Biochemist: The target is a glycerol dehydratase reactivase beta/small subunit family protein from Fusobacterium.

Target sequence: MDEFIGIHIHINKKIASNSVIKSIFWGIEEEGIPYKTYEIEEGNSDSLGYEASKISRLGVGIGVDDNYITLYYEKLNLGEALFKYKTLSKENILRSLGKNAARLIKGEPFTIPKD

Starting minibinder: MSEEQEDFLFEMIDVADVEQYKIVLKVFLVQREKEARRRGEEVEEVERYFDALIENAEEFYERLEREREEGPLSEEEKREIFDEYLAEAARRVN

Predicted complex (target, then binder):
């Protein structure tokens, strides 16, 4: 059993570039919540995020594939991502997803990225 | 429901579809239930309120869509429609 306590980020191993997801990490780090990344052989962003939320002891998971990034909470069903954005979204959008993952744990107000 | 949660739900009107709106409501319900249990408060009223919001969300969004067909909604018009949506859910608790 994984003893890590924090946000689980499940990343499809086959993604073309990891640089676009650094904004997510930055958003989480600004809120002061620990996170850990796991490279997974197969799965789309929804299945990855859903499973991450079920394994996370804090019930918060993020799933990443080439197309989308999802945020899941343990009480949500597959297909009910709390937030879902294109992987190639602007930095502020991806950063907001990371911030909101941490805020979900802390019970703090969410932010909406500006366009 | 906290003022911050209401503000977020109001802001979501312009950026979320109804399915995402319902998902956010489910998360807010869970958060409010945890707070109520921690404080020893009645969870049942919280559940009824959020269930009503979730049940009414599609009609709320359909009204927003119909109103937008006649032109962009002002902030005042959005607030009126939103406040009615909240008020209807609140009446179902009482």
């Amino acid at each position: 059993m994984d003893e890590f306590i924090g946000i689980h980020i499940h990343i499809n191993k086959k993604i073309a570039s990891n640089s676009v997801i650094k904004s997510i990490f930055w958003g989480i780090e600004e809120e002061g919540i620990p996170y850990k990344t796991y490279e997974i052989e197969e799965g789309n962003s929804d299945s990855l995020g859903y499973e991450a939320s079920k394994i996370s002891r804090l019930g918060v998971g993020i799933g990443v594939d080439d197309n989308y990034i999802t945020l899941y909470y343990e009480k949500l069903n597959l297909g009910e991502a709390l937030f879902k954005y294109k992987t190639l979204s602007k930095e502020n959008i991806l950063r907001s997803l990371g911030k909101n993952a941490a805020r979900l744990i802390k019970g703090e107000p969410f932010t909406i990225p500006k366009d | 429901m906290s003022e911050e949660q209401e503000d977020f739900l109001f802001e979501m009107i312009d950026v979320a579809d109804v399915e995402q709106y319902k998902i956010v409501l489910k998360v807010f319900l869970v958060q409010r239930e945890k707070e109520a249990r921690r404080r020893g408060e009645e969870v049942e009223e919280v559940e009824r309120y959020f269930d009503a919001l979730i049940e009414n969300a599609e009609e709320f969004y359909e009204r927003l869509e119909r109103e937008r067909e006649e032109g962009p909604l002002s902030e005042e018009e959005k607030r009126e429609i939103f406040d009615e949506y909240l008020a209807e859910a609140a009446r179902r608790v009482n």

Structural biologist: All structures and binding changes here are computed predictions, not measurements.

Biochemist: True or false: the binder's K26N variant is predicted to bind less tightly than the starting design.

Structural biologist: True, much less tightly. K26, in the binder's second helix, forms a salt bridge with target E80. Asparagine is shorter and neutral, so it probably cannot replace that pairing, and the variant finds no reliable placement on the target.

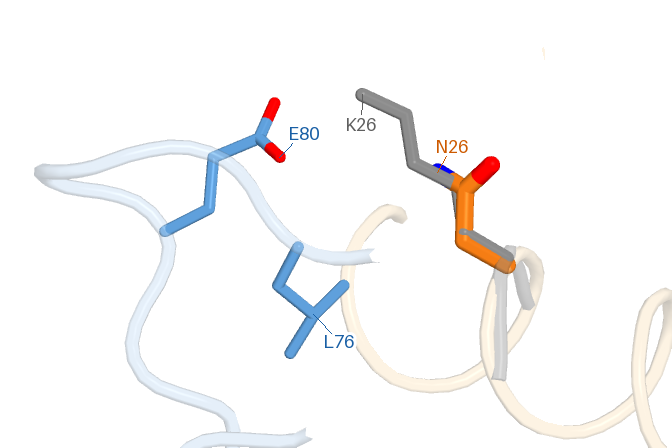
K26N laid onto the earlier pose near L76 and E80, with the old side chain gray, the new one orange and target residues blue. Dashes in these pictures mark polar contacts in a single prediction; the text follows the consensus of the predictions, so the two can differ.

Biochemist: How does F8M with K26Y rank in predicted binding?

Structural biologist: Far below the starting design. F8, in the first helix, rests against target F83, F110 and I112. Methionine is still hydrophobic, but tyrosine at 26 gives up the charge facing E80. The docking becomes uncertain, and either edit could be responsible.

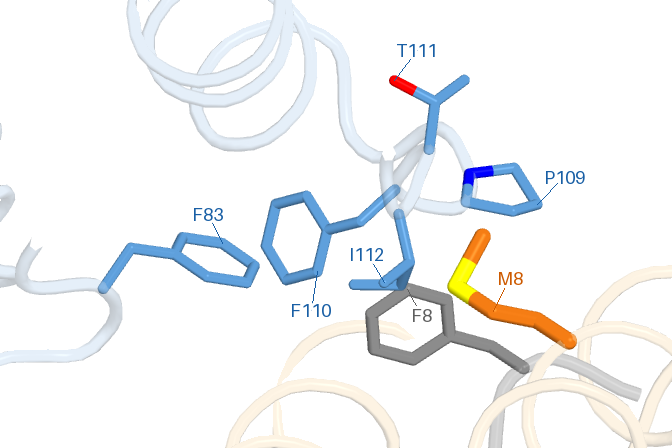
F8M beside target F83, F110 and I112.

Biochemist: Is F8S with V30I a predicted upgrade or downgrade?

Structural biologist: A large upgrade, and it becomes the working design. S8 trades the ring's contacts for a hydrogen bond to the target's F110 backbone. In the second helix, the larger I30 keeps target Y73 and K75 and adds E74. Binder M12 now meets I112, and binder Q31 touches Y73 and bonds to the L104 backbone, while K34 loses its hydrogen bond to Y73. This variant cannot divide the credit between the edits.

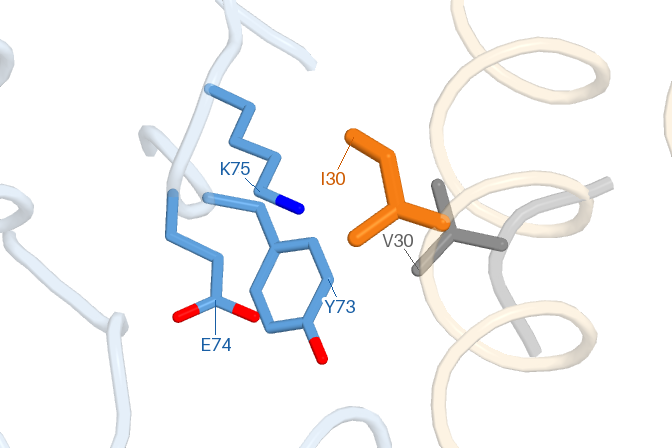
V30I beside target Y73, E74 and K75.

Biochemist: Where does Q20M with Q31L stand in predicted binding?

Structural biologist: Far behind the working design. These second-helix glutamines hydrogen-bond to the target backbone, Q20 at L82 and Q31 at L104. Neither hydrophobic replacement can do the same, which may be why no dependable binding arrangement emerges.

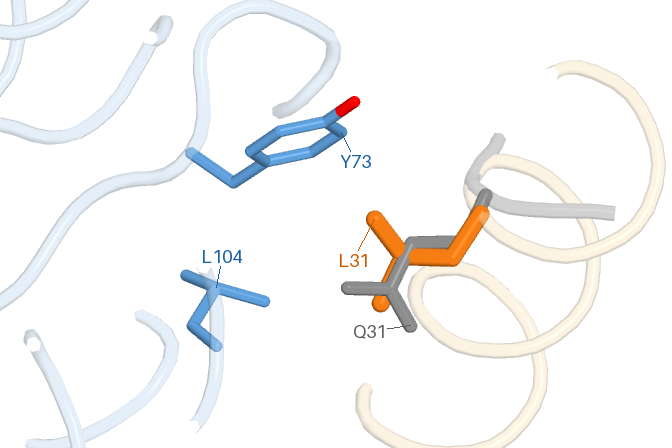
Q31L beside target Y73 and L104.

Biochemist: True or false: F28Y is expected to weaken binding.

Structural biologist: False; predicted binding is tighter, and we carry F28Y forward. F28, in the second helix, lies against target F110. Tyrosine keeps that contact, reaches P109 and hydrogen-bonds to the F110 backbone, while binder S8 gives up its own bond there. Binder Q5, E11 and V24 gain contacts, and V15 and V27 shed some. A ring tipped with a hydroxyl seems well suited to a hydrophobic patch with exposed backbone.

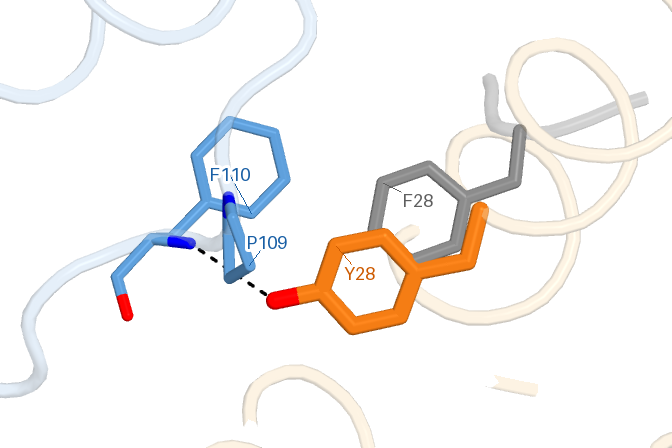
F28Y beside target P109 and F110.

Biochemist: How should I30A with K34W be ranked?

Structural biologist: Far below the working design in predicted binding. Alanine only grazes target Y73 and K75, which isoleucine covers well. One turn along, K34 just brushes Y73, and tryptophan makes no lasting contact. Lost packing at 30 is a plausible cause, though the edits come together.

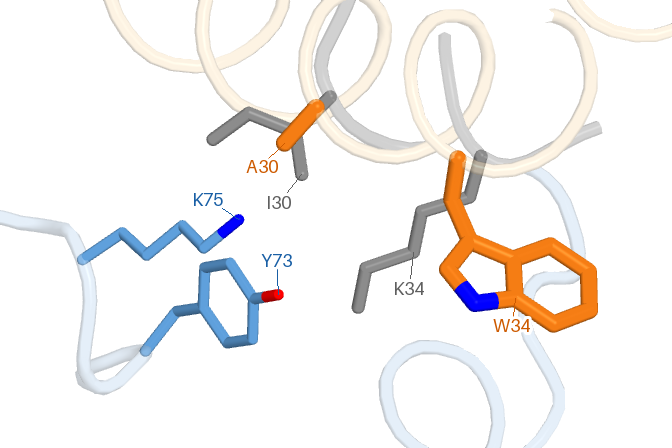
I30A and K34W with target Y73 and K75.

Biochemist: Is Q20M with I23A an upgrade or a downgrade?

Structural biologist: A predicted downgrade. M20 exchanges the hydrogen bond to the target's L82 backbone for contact with F83. In the same helix, I23 spans target L76, E80 and L82, whereas alanine reaches only L82. The new contacts with F83, from binder V24 as well, apparently do not repay these losses.

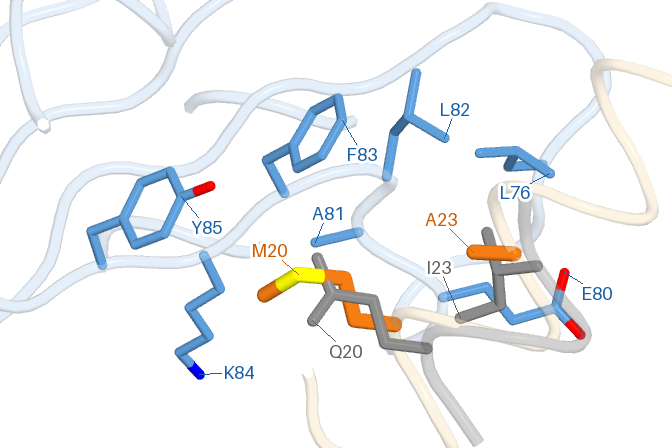
I23A and Q20M near target L76, E80, L82 and F83.

Biochemist: Where does R32G stand?

Structural biologist: Ahead in predicted binding, so it joins the working design. Position 32 is in the second helix, but neither arginine nor glycine stays in touch with the target. The contacts do not explain this gain, and glycine usually destabilizes a helix, so I would not generalize from it.

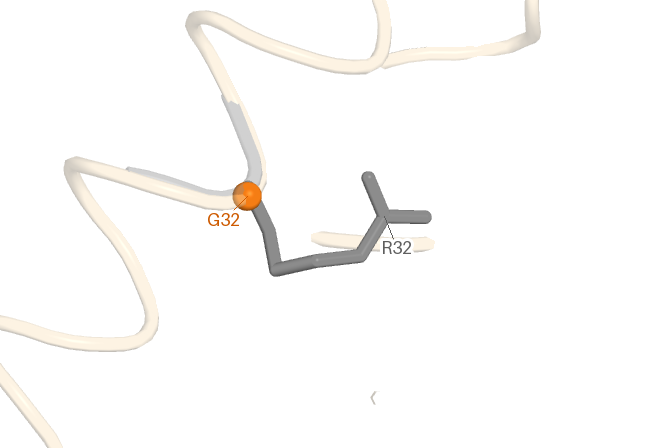
R32G, with no target residue close enough to be drawn.

Biochemist: True or false: S2D with K26R is predicted to bind less tightly.

Structural biologist: False; it is roughly equal, and the working design stays. Position 2, in the binder's opening loop, only skims target P109 as either residue. R26 loses lysine's contact with target L76 but keeps the salt bridge to E80. With the poor showing of both variants neutral at 26, this suggests that positive charge is what matters.

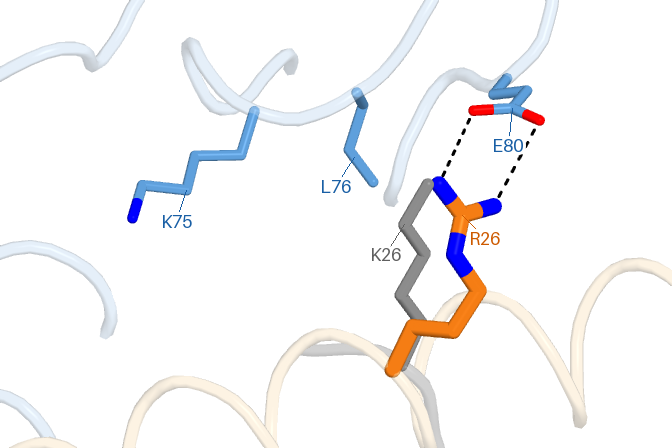
K26R beside target K75, L76 and E80.

Biochemist: How does V24I with K34R rank?

Structural biologist: Level with the working design in predicted binding, so neither edit is kept. In the second helix, I24 adds target F83 to valine's contact with F110. K34 hydrogen-bonds to target Y73 in the working design, and arginine does likewise. Both edits preserve the chemistry, and the extra packing brings no evident net benefit.

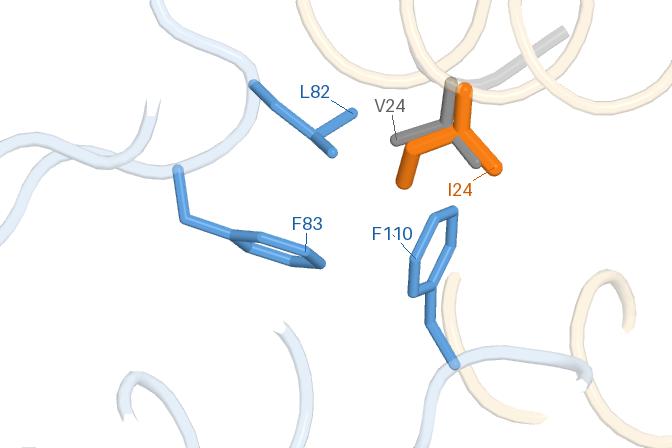
V24I beside target L82, F83 and F110.

Biochemist: Is Y28W an upgrade or a downgrade?

Structural biologist: A large predicted downgrade. Tryptophan still leans on target F110, but loses P109 and the bond to the F110 backbone. Binder S8 takes up a bond to that backbone, apparently without compensating. Tyrosine's shape and hydroxyl seem to count for more than aromatic bulk.

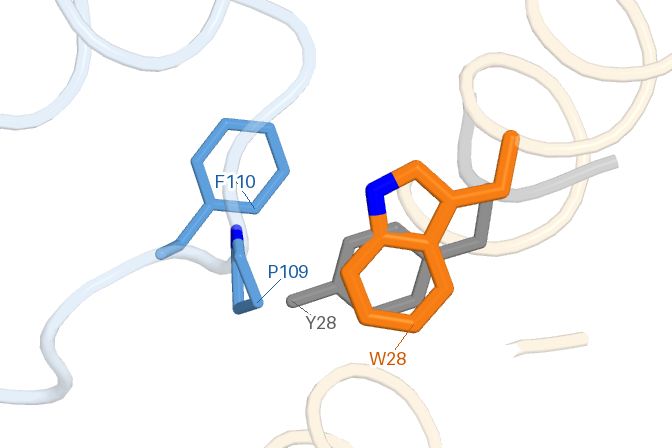
Y28W beside target P109 and F110.

Biochemist: Where does E11L with Q20W stand?

Structural biologist: Behind the working design in predicted binding. In the first helix, L11 touches target I112 just as glutamate does. W20 retains a hydrogen bond to the target's L82 backbone and adds F83 and Y85. Those contacts offer no clear reason for the decline.

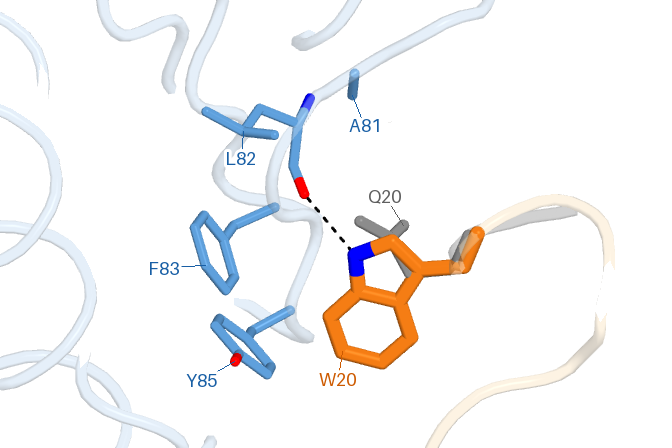
Q20W near target L82, F83 and Y85.

Biochemist: True or false: Y28R should bind less tightly.

Structural biologist: True, and the predicted loss is large. Arginine lies along target F110 but, like tryptophan, misses P109 and the backbone bond. Binder E4 also loses target P109, and S8 and E11 lose I112, despite some gains elsewhere. Tyrosine may therefore help seat the first helix too.

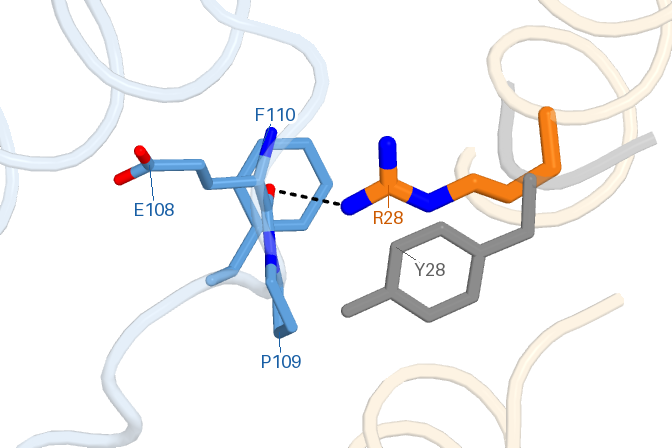
Y28R beside target E108, P109 and F110.

Biochemist: How should V15T with V27I be ranked?

Structural biologist: Below the working design in predicted binding. Position 15, in the first helix, has only marginal contact with target I112 and P113 either way. V27, in the second, nestles among target L76, L82 and F110, and isoleucine adds Y73. Crowding at 27 or polarity at 15 could hurt, but the contacts do not settle it.

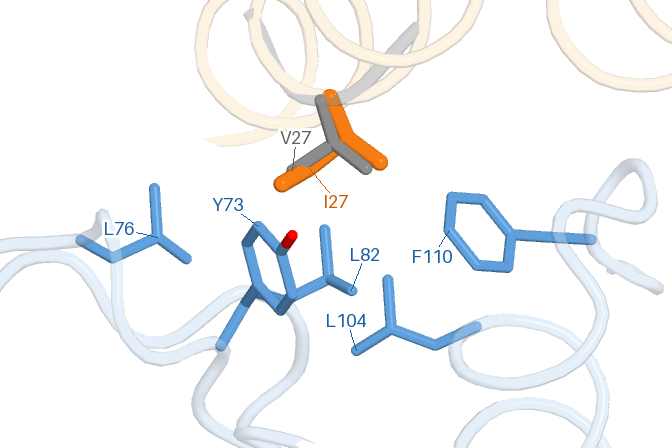
V27I among target Y73, L76, L82 and F110.

Biochemist: Is V24N an upgrade or a downgrade?

Structural biologist: A predicted downgrade. Asparagine gains a hydrogen bond to the target's L82 backbone but abandons valine's contact with F110. Since the variant with isoleucine holds level, this site seems to prefer a hydrophobic side chain. Burying an amide costs bonds to water that the new bond may not repay.

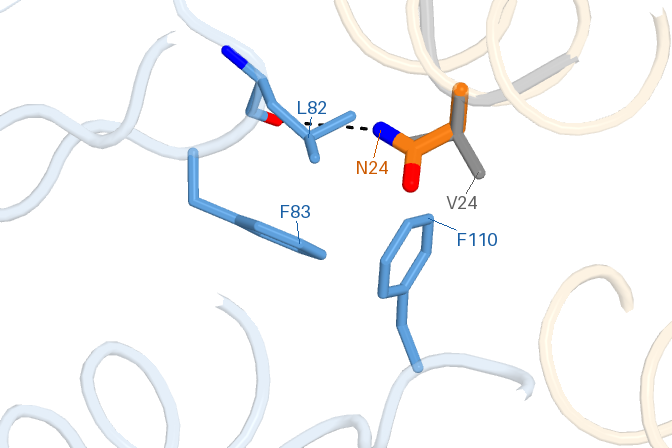
V24N beside target L82, F83 and F110.

Biochemist: Where does S8F with I30V stand?

Structural biologist: Far behind in predicted binding. Both edits restore starting residues. V30 still meets target Y73 and K75, and F8 spreads over F83, F110, T111 and I112, where serine touches only I112. However, binder M12 loses I112, and Y28 loses P109 and its backbone bond. The bulky ring may keep its neighbors from settling.

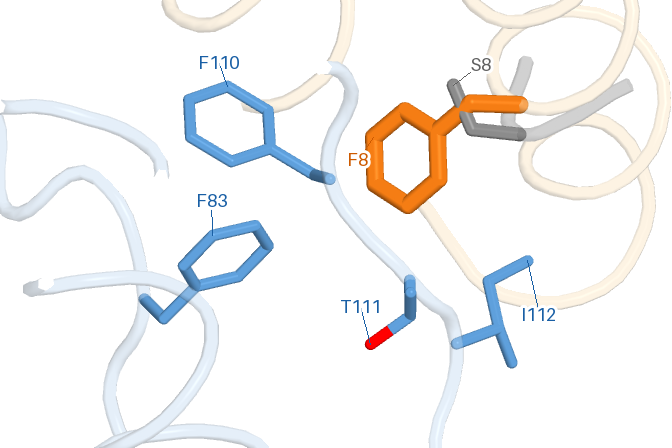
S8F beside target F83, F110, T111 and I112.

Biochemist: True or false: E11T with Y28R is predicted to weaken binding.

Structural biologist: True, by a wide margin. The shorter T11 loses glutamate's contact with target I112, and R28 again keeps F110 without P109 or the backbone bond. Y28R alone already causes a large drop, so this says little about threonine.

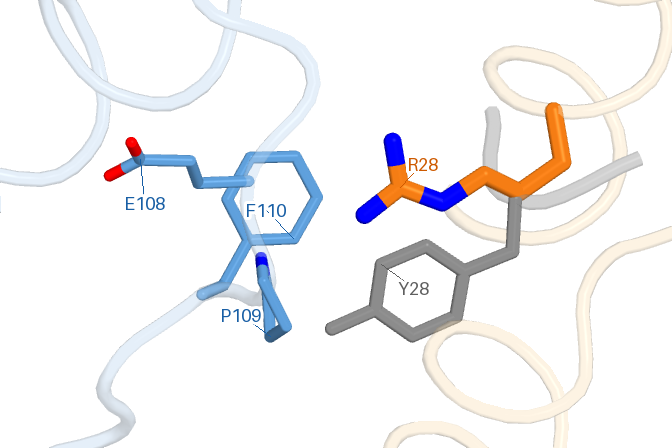
Y28R with target E108, P109 and F110.

Biochemist: How does I30V rank by itself?

Structural biologist: Below the working design in predicted binding. Valine touches the same target residues, Y73 and K75, so isoleucine's extra carbon presumably improves the fit. The drop is smaller than with S8F included, suggesting that phenylalanine at 8 carries its own cost.

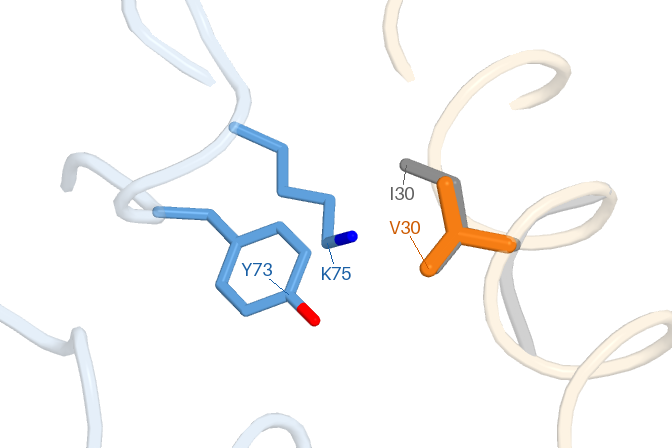
I30V beside target Y73 and K75.

Biochemist: And is Q20W alone an upgrade or a downgrade?

Structural biologist: A predicted downgrade. Tryptophan again keeps a bond to the target's L82 backbone and adds F83 and Y85, so the contacts leave the loss unexplained. Q20W could by itself account for the decline seen alongside E11L.

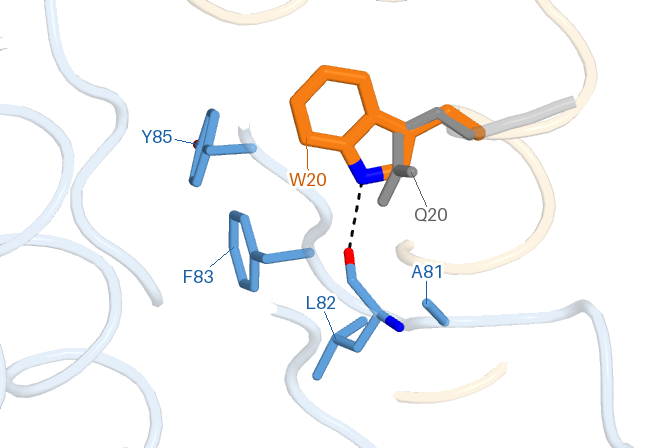
Q20W with target A81, L82, F83 and Y85.

Biochemist: Which design is best overall?

Structural biologist: The one carrying F8S, F28Y, V30I and R32G. It is predicted to bind far better than the start, with a confidently modelled interface.

Final sequence: MSEEQEDSLFEMIDVADVEQYKIVLKVYLIQGEKEARRRGEEVEEVERYFDALIENAEEFYERLEREREEGPLSEEEKREIFDEYLAEAARRVN

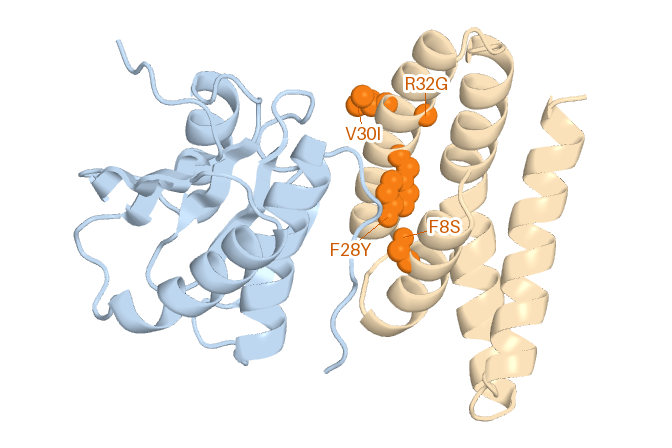
The final complex, with the target pale blue, the binder pale orange and side chains that differ from the start as orange spheres.

Biochemist: What does this target want from a binder?

Structural biologist: The predictions favor a second helix that lays hydrophobic side chains at 23, 24 and 27 over target L76, L82 and F110, with isoleucine at 30 against Y73 and K75. They favor tyrosine at 28 for P109 and the F110 backbone, a positive charge at 26 for E80, and glutamine at 20 for the L82 backbone. Binder Q31 and K34 add contacts with target G107 and Y73. The first helix covers target P109 and I112, and seems to do best with a small serine at 8. Glycine at 32 is favored for reasons the contacts do not reveal.

The predictions argue against neutralizing 26, replacing Y28 with tryptophan or arginine, shrinking 30, putting asparagine at 24 or tryptophan at 20, and probably against bulk at 8. Touching more of the target is not enough: several variants add contacts and still fall in predicted binding.